Interviewer: We have a nanobody and its target, a DUF7330 domain-containing protein from Calocera.

Starting design: QVQLVESGGGLVQPGGSLRLSCAASGSVSRINLMGWYRQAPGEQRESVASMFSSGAADYADSVKGRFTISRDNAKNTVALQMNSLKPEDTAVYYCHAAILDRGTLIQYWGQGTQVTVSS

Target: MPISVSAESHNGSVTVLLPPKFTGPLKIEHKNGSVTLYPSLKARTRTLDESSTVRRCWVGEWPGDVEWEGDECFAGSHNGSVRIGFWEGEPVEQQSVGFFKRLFG

Co-folded model of the target and the binder:
């Protein structure tokens, strides 16, 4: 089943950690804050288009000229930072003990 | 859209107490984890305390026995009672909320509230 992620804040920062198998469009709202793609995600991501407020990317293998029915992600913040990566394989901030195991376990 | 709003920071003497509060508002039905991170100037942001919706809590070793986290799932609020404060606790404290949505981890952070412990 394809996933559809929508994560948006106004003044606070947002971090989205996608499944490592995520494939599809990634739309990022970046009005007054920074955008960071973590290394593993960045290596699998190409930027398709970017305006002053929105970056449109593709994560993973591009399917060619077909209608896409797979995964999609929208992430944004008006004034905060936006960080996007995979929940596995990234040099992410230290979390509480057992954090990922309890959430993903 | 989700917003985290912190309150309760301030200036306090060593040995004193503060209570931080945070409310999550917006279109989110369930928050798996709420907690607090802190960052001192020139340092990496570090986890201080967190609580799962089940009531399970984790604490950094440096705050165990001094800080207590509590959570109201119905109101999507989290609080941090900070006792026996030390100068090393001086930092910006950030409210943190994490949502697991079908294999994707979404994390929200507040703007932060300053806690200063000095004589």
């Amino acid at each position: 089943m394809p996933i559809s992620v929508s994560a948006e804040s106004h003044n606070g920062s947002v971090t989205v950690l996608l499944p490592p198998k995520f494939t599809g469009p990634l739309k990022i709202e970046h009005k007054n804050g920074s955008v960071t793609l973590y290394p593993s995600l960045k290596a699998r991501t190409r930027t398709l288009d970017e305006s002053s407020t929105v970056r449109r990317c593709w994560v993973g293998e591009w399917p060619g000229d077909v209608e896409w029915e797979g995964d999609e992600c929208f992430a944004g913040s008006h004034n905060g930072s936006v960080r996007i990566g995979f929940w596995e394989g990234e040099p992410v901030e230290q979390q509480s003990v057992g954090f990922f195991k309890r959430l993903f376990g | 859209q989700v917003q985290l709003v912190e309150s309760g920071g301030g200036l306090v003497q060593p040995g004193g107490s503060l209570r931080l509060s945070c409310a999550a508002s917006g279109s989110v039905s369930r928050i798996n984890l709420m907690g607090w991170y802190r960052q001192a100037p020139g340092e990496q942001r570090e986890s201080v305390a967190s609580m799962f919706s089940s009531g399970a809590a984790d604490y950094a070793d440096s705050v165990k026995g001094r800080f207590t986290i509590s959570r109201d799932n119905a109101k999507n609020t989290v609080a941090l009672q900070m006792n026996s404060l030390k100068p090393e606790d001086t930092a910006v404290y950030y409210c943190h909320a994490a949502i697991l949505d079908r294999g994707t981890l979404i994390q929200y952070w507040g703007q932060g509230t300053q806690v200063t412990v000095s004589s």

How does the binder sit?

Designer: The structures are predicted, and each edit's effect is inferred from a model's assessment of the interface, not measured. Numbering runs sequentially along each chain, without an antibody scheme.

The binder's CDR3 loop and adjoining framework lie along a target strand, with Leu105, Gln107 and Trp109 making backbone hydrogen bonds to target Leu17, Thr15 and Ser13. Binder Ile106 and Tyr108 rest on the target's strands, while Leu33, Phe52 and Leu105 meet its C-terminal helix. This design is the parent until a mutant improves on it.

Interviewer: What does Ala56→Pro + Ile106→Pro do?

Designer: Predicted affinity decreases sharply, and no reliable pose emerges. Ala56 has no lasting contact, but Ile106 lies against target Val5 and Ala7. Proline lacks a backbone NH and may disrupt the strand pairing, though the edits aren't tested separately.

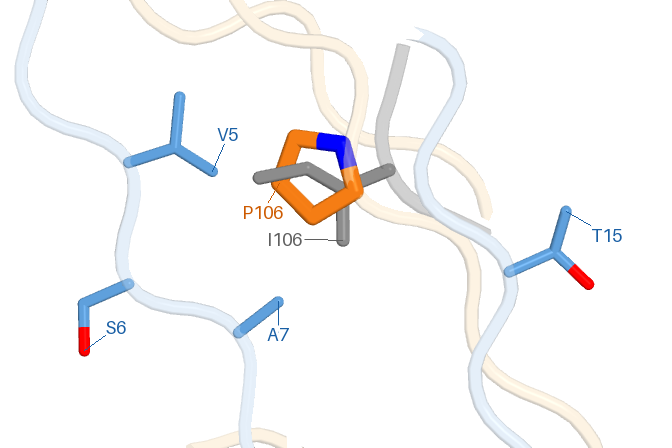
Ile106→Pro overlaid on the parent's pose near target Val5 and Ala7, with the old side chain gray, the new one orange and target residues blue. The close-ups each come from a single predicted structure, whose polar contacts are dashed; the text follows the consensus of the predictions, so the two can differ.

Interviewer: And Ile106→Val + Gln107→Ser?

Designer: This is expected to be a much weaker binder, with no dependable placement. Valine offers target Val5 and Ala7 less nonpolar surface. Serine could in principle keep Gln107's backbone bond to target Thr15, so the contacts don't readily explain so large a loss.

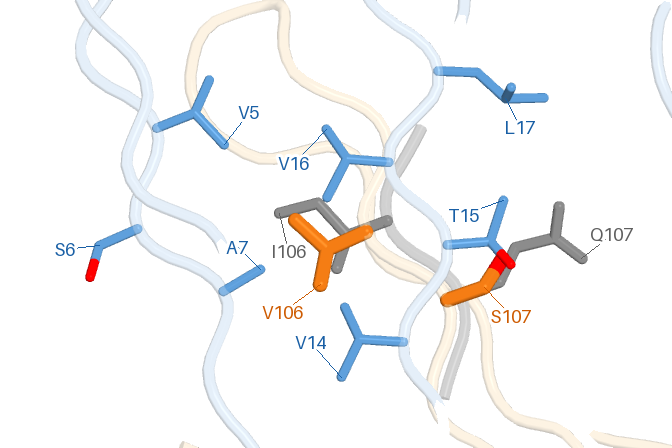
Ile106→Val + Gln107→Ser on the parent's pose, near target Val5, Ala7 and Thr15.

Interviewer: What about Leu33→Thr + Gly103→Phe?

Designer: Predicted binding is reduced, and the pose shifts. Thr33 loses leucine's contact with target Phe99. Where Gly103 hydrogen-bonds to target Trp87, phenylalanine instead lies against target Ile3, Val5 and Pro19 and pairs its backbone with Leu17. Those new contacts apparently don't make up for the disturbance.

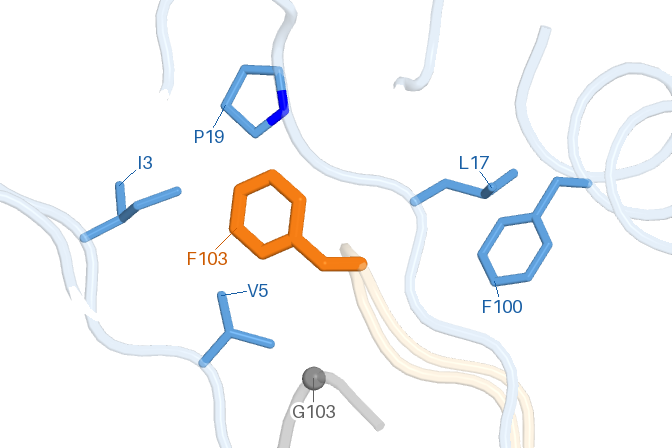
Gly103→Phe near target Ile3, Val5 and Pro19, with the parent laid onto the new pose.

Interviewer: How does Ala56→Gly + Tyr108→Gly fare?

Designer: It is expected to reduce affinity greatly, leaving the pose uncertain. Tyr108 covers target Ala7, Ser9 and Val14, which glycine cannot do. With Ala56 making no regular contact, the missing ring is the likelier cause.

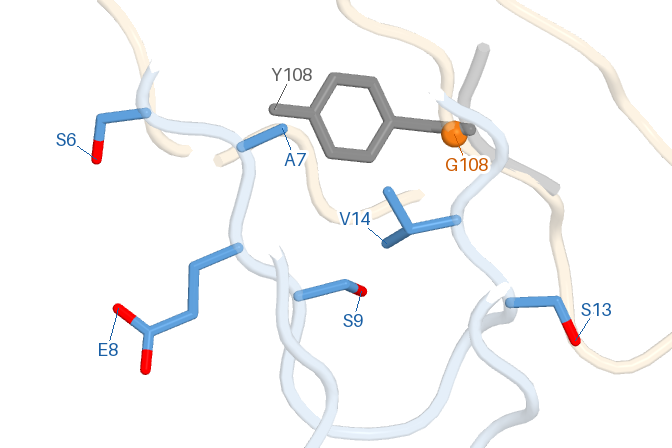
Tyr108→Gly on the parent's pose, near target Ala7, Ser9 and Val14.

Interviewer: What happens with Gly103→Val + Thr104→Ser?

Designer: Predicted affinity decreases. Val103 keeps the bond to target Trp87 and reaches Ile3 and Pro19. But Thr104 sits against target Val5 and Leu18, which serine only grazes, and binder Leu105 loses target Phe100. Threonine's methyl group may matter on this nonpolar patch.

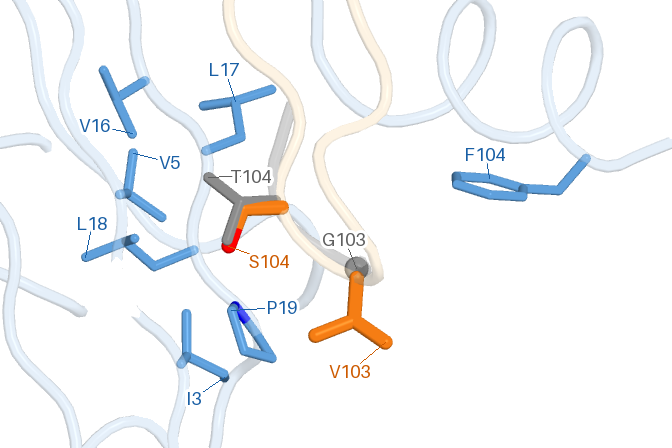
Gly103→Val + Thr104→Ser beside target Ile3, Val5, Leu18 and Pro19.

Interviewer: And Asn32→Asp + Tyr108→Asp?

Designer: Predicted binding is greatly reduced, without a settled pose. Asn32 only brushes target Leu103. Aspartate at 108 replaces the ring over target Ala7 and Val14 with a short, charged group, probably a poor match for them.

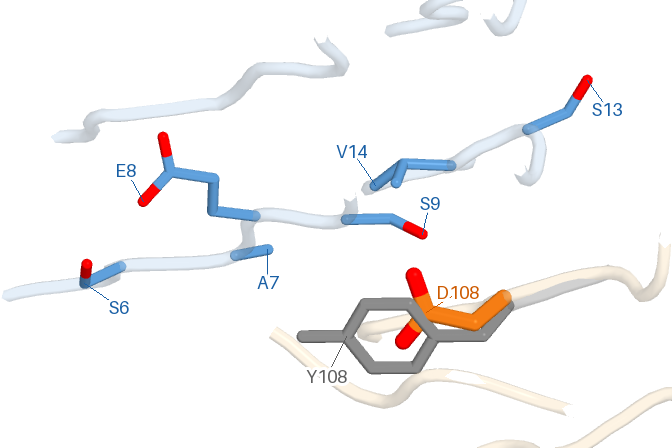
Tyr108→Asp on the parent's pose, near target Ala7, Ser9 and Val14.

Interviewer: What comes of Leu33→Trp + Arg102→Trp?

Designer: The mutant is expected to be a far weaker binder. Trp33 still meets target Phe99, and binder residue 102 only skims the target's N-terminus either way. However, binder Leu105 loses target Phe99 and Leu103, and binder Gln1 stops resting on target His10. The added bulk may displace neighbouring contacts.

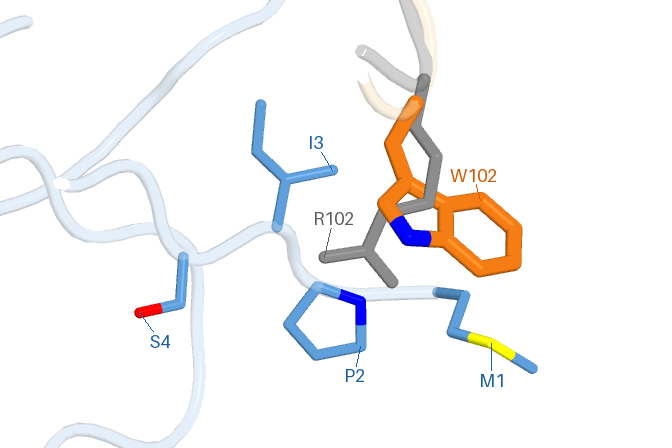
Binder Arg102→Trp beside target Met1, Pro2, Ile3 and Ser4.

Interviewer: What about Leu100→Ala + Thr104→Val?

Designer: Predicted binding is improved, so this becomes the parent. Leu100 touches target Phe104, whereas alanine touches both Leu103 and Phe104, perhaps letting the helix settle closer. Valine swaps threonine's hydroxyl for a methyl and adds target Ile3 and Pro19 to Val5 and Leu18, a plausible fit for that hydrophobic patch. Either edit could supply the gain.

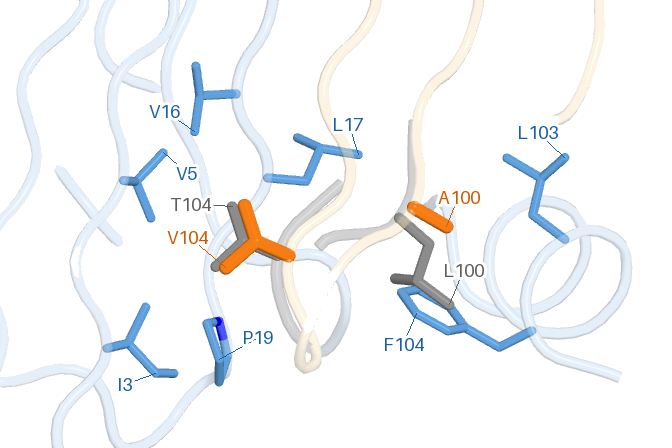
Leu100→Ala + Thr104→Val near target Ile3, Val5, Pro19, Leu103 and Phe104.

Interviewer: How does His96→Met + Tyr108→Lys compare?

Designer: Predicted affinity decreases steeply. Met96 gives up histidine's faint contact with target Phe99. Lys108 keeps target Val14 and hydrogen-bonds to the Glu8 backbone, but loses Ser9, while binder Val2 loses its own backbone bond to Glu8. A flexible chain seems a poor substitute for the ring.

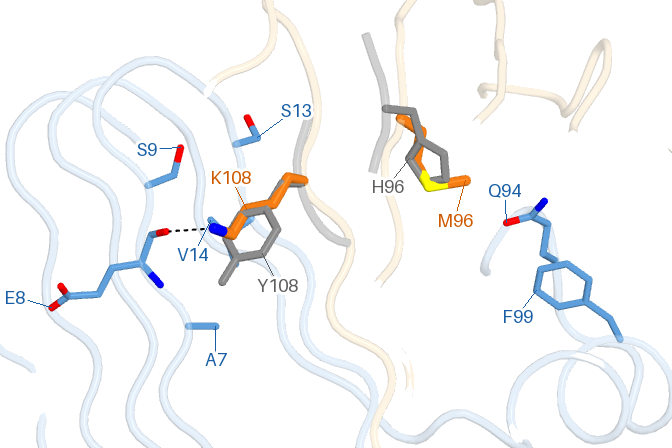
His96→Met + Tyr108→Lys near target Glu8, Ser9, Val14 and Phe99.

Interviewer: And Asn32→Ala + Tyr108→Gly?

Designer: This is expected to reduce affinity severely, with no trustworthy pose. Asn32 has only a glancing contact with target Leu103, so removing tyrosine from target Ser9 and Val14 is again the main suspect.

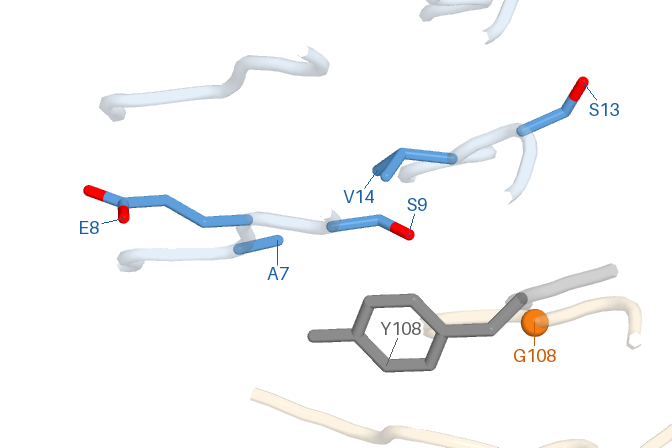
Tyr108→Gly beside target Ala7, Ser9 and Val14.

Interviewer: What does Leu33→Ile + Ile106→Lys give?

Designer: A much weaker binder is expected, and its position is unresolved. In the parent, Leu33 meets target Phe99 and Leu103, and Ile106 meets target Ala7. Lysine brings charge to a nonpolar spot, and isoleucine's branching may fit the helix differently. Either could be responsible.

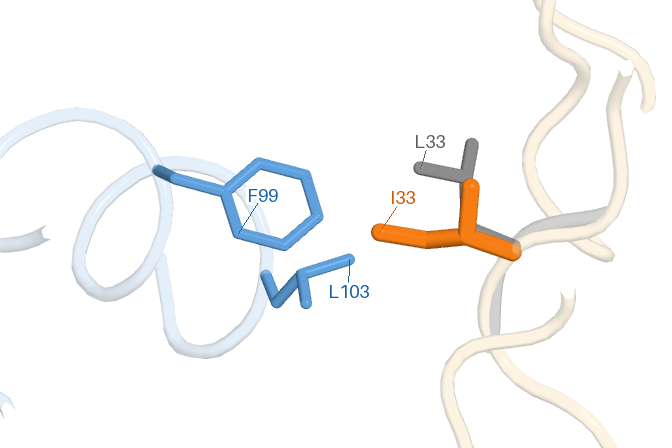
Leu33→Ile on the parent's pose, near target Phe99 and Leu103.

Interviewer: What about Leu105→Gly alone?

Designer: Predicted binding is reduced. The backbone bond to target Leu17 survives, but leucine's side-chain contacts with target Leu17, Phe99, Phe100 and Leu103 vanish. Binder Leu33 and Phe52 also lose helix contacts, although Gln107 gains some. The side chain at 105 appears to tie the target's strand and helix together.

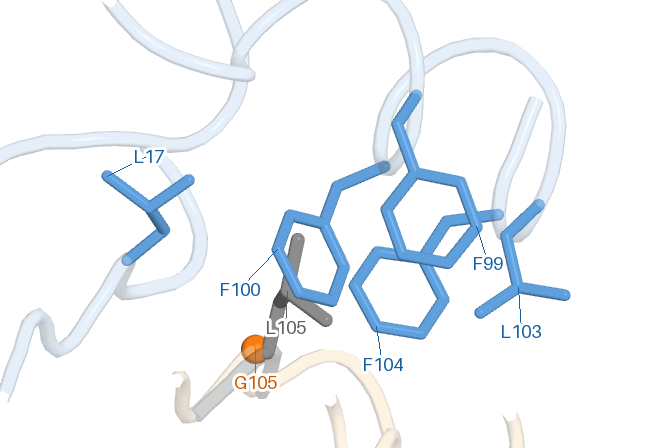
Leu105→Gly amid target Leu17, Phe99, Phe100 and Leu103.

Interviewer: And Tyr108→Thr?

Designer: Predicted affinity decreases substantially. Threonine hydrogen-bonds to the backbone of target Ser13 but no longer covers Ser9 and Val14. This single edit shows that the tyrosine matters in the model, and suggests a hydrogen bond cannot replace its packing.

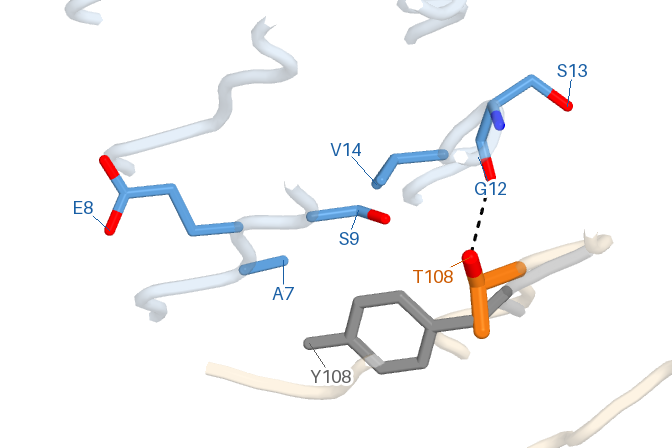
Tyr108→Thr near target Ser9, Ser13 and Val14.

Interviewer: How about Tyr108→Arg?

Designer: It is expected to be a far weaker binder, with no convincing pose. Arginine is large, but also charged and flexible, so size alone seems insufficient over target Ser9 and Val14.

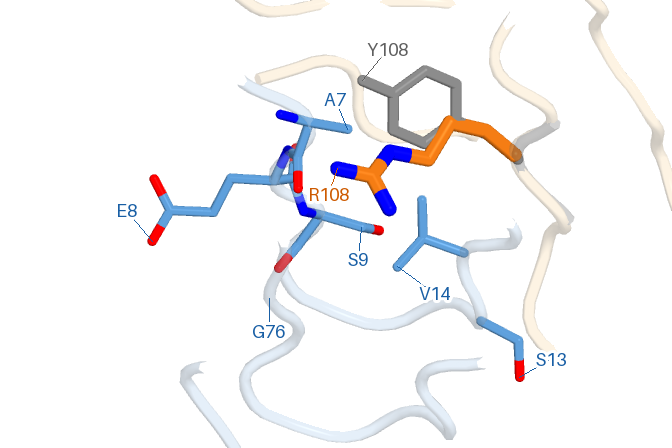
Tyr108→Arg on the parent's pose, near target Ser9 and Val14.

Interviewer: What happens with Val28→Ile + Leu105→Ile?

Designer: This is expected to enhance affinity, and it becomes the parent. Residue 28 has no persistent target contact before or after. Ile105 retains target Leu17, Phe100 and Leu103, and exchanges Phe99 for Trp87 and Phe104. Binder Asn32 also gains a hydrogen bond to the target Leu103 backbone. Isoleucine favors strands and may fill this pocket better, though an indirect effect of Ile28 remains possible.

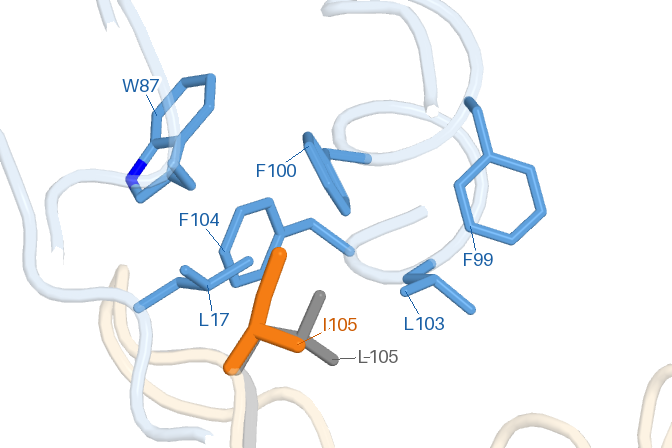
Leu105→Ile among target Leu17, Trp87, Phe100, Leu103 and Phe104.

Interviewer: And Phe52→Leu + Tyr108→Trp?

Designer: Predicted binding is reduced. Phe52 rests on target Arg102 and Leu103, while leucine keeps only Arg102. Trp108 hydrogen-bonds to the target Glu8 backbone but gives up Ser9 and Val14. Binder Asp58 also loses its salt bridge to target Arg102. The edits can't be separated, but even another aromatic doesn't reproduce tyrosine's contacts.

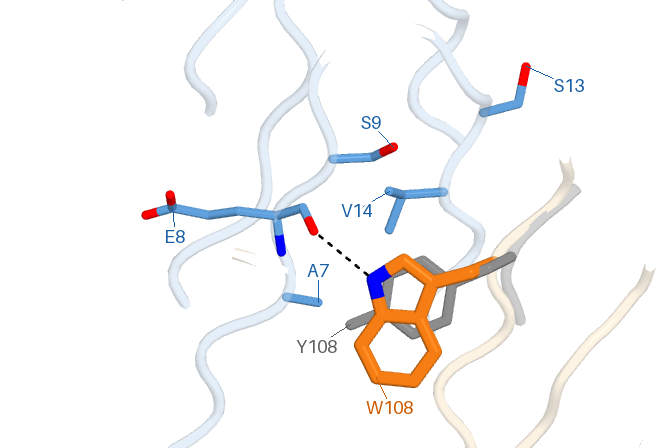
Tyr108→Trp near target Glu8, Ser9 and Val14.

Interviewer: What does Phe52→His do?

Designer: Predicted affinity increases, making this the parent. Instead of lying on target Arg102 and Leu103, histidine hydrogen-bonds to the Leu103 backbone and touches Gly105. A polar ring plausibly suits the exposed backbone at the helix end. Target Arg102 loses its salt bridge with binder Asp58 but gains a hydrogen bond to binder Tyr37.

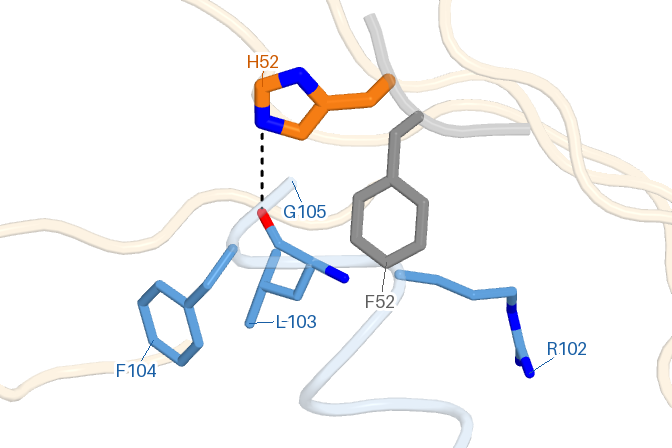
Phe52→His beside target Arg102, Leu103, Phe104 and Gly105.

Interviewer: Which design comes out best overall?

Designer: That one, carrying Val28→Ile + Phe52→His + Leu100→Ala + Thr104→Val + Leu105→Ile. It is expected to be a much stronger binder than the start, and its interface is predicted with confidence.

Final design: QVQLVESGGGLVQPGGSLRLSCAASGSISRINLMGWYRQAPGEQRESVASMHSSGAADYADSVKGRFTISRDNAKNTVALQMNSLKPEDTAVYYCHAAIADRGVIIQYWGQGTQVTVSS

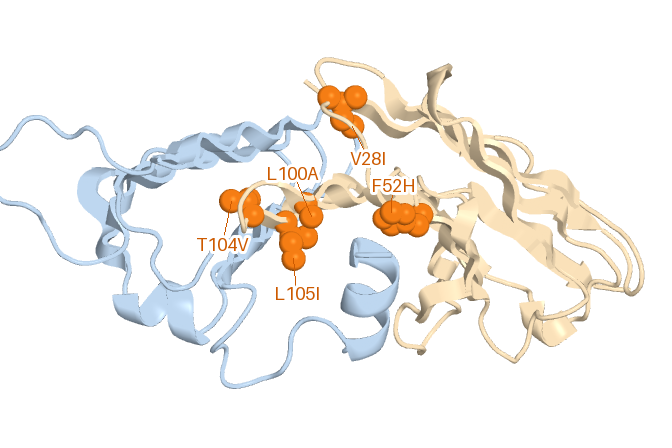
The whole final complex, with the target pale blue, the binder pale orange and side chains that differ from the start as orange spheres.

Interviewer: So what does this target want from a binder?

Designer: The predictions favor a strand running from binder Ile105 to Trp109, paired with the target's backbone and supported by closely fitting side chains. They favor tyrosine at binder position 108, over target Ala7, Ser9 and Val14, and a branched hydrophobic residue at 105, between the target's strand and helix. At 52 they prefer histidine, which can hydrogen-bond to the helix end.

From paired edits, and so less certainly, they favor small Ala100 against the helix, nonpolar Val104 on target Ile3 and Val5, and keeping binder Leu33, Gly103 and Ile106.

They argue against small or charged residues at 108, stripping the side chain from 105, and probably proline or charge at 106. Extra bulk or a new hydrogen bond offers little in these models when existing packing is lost.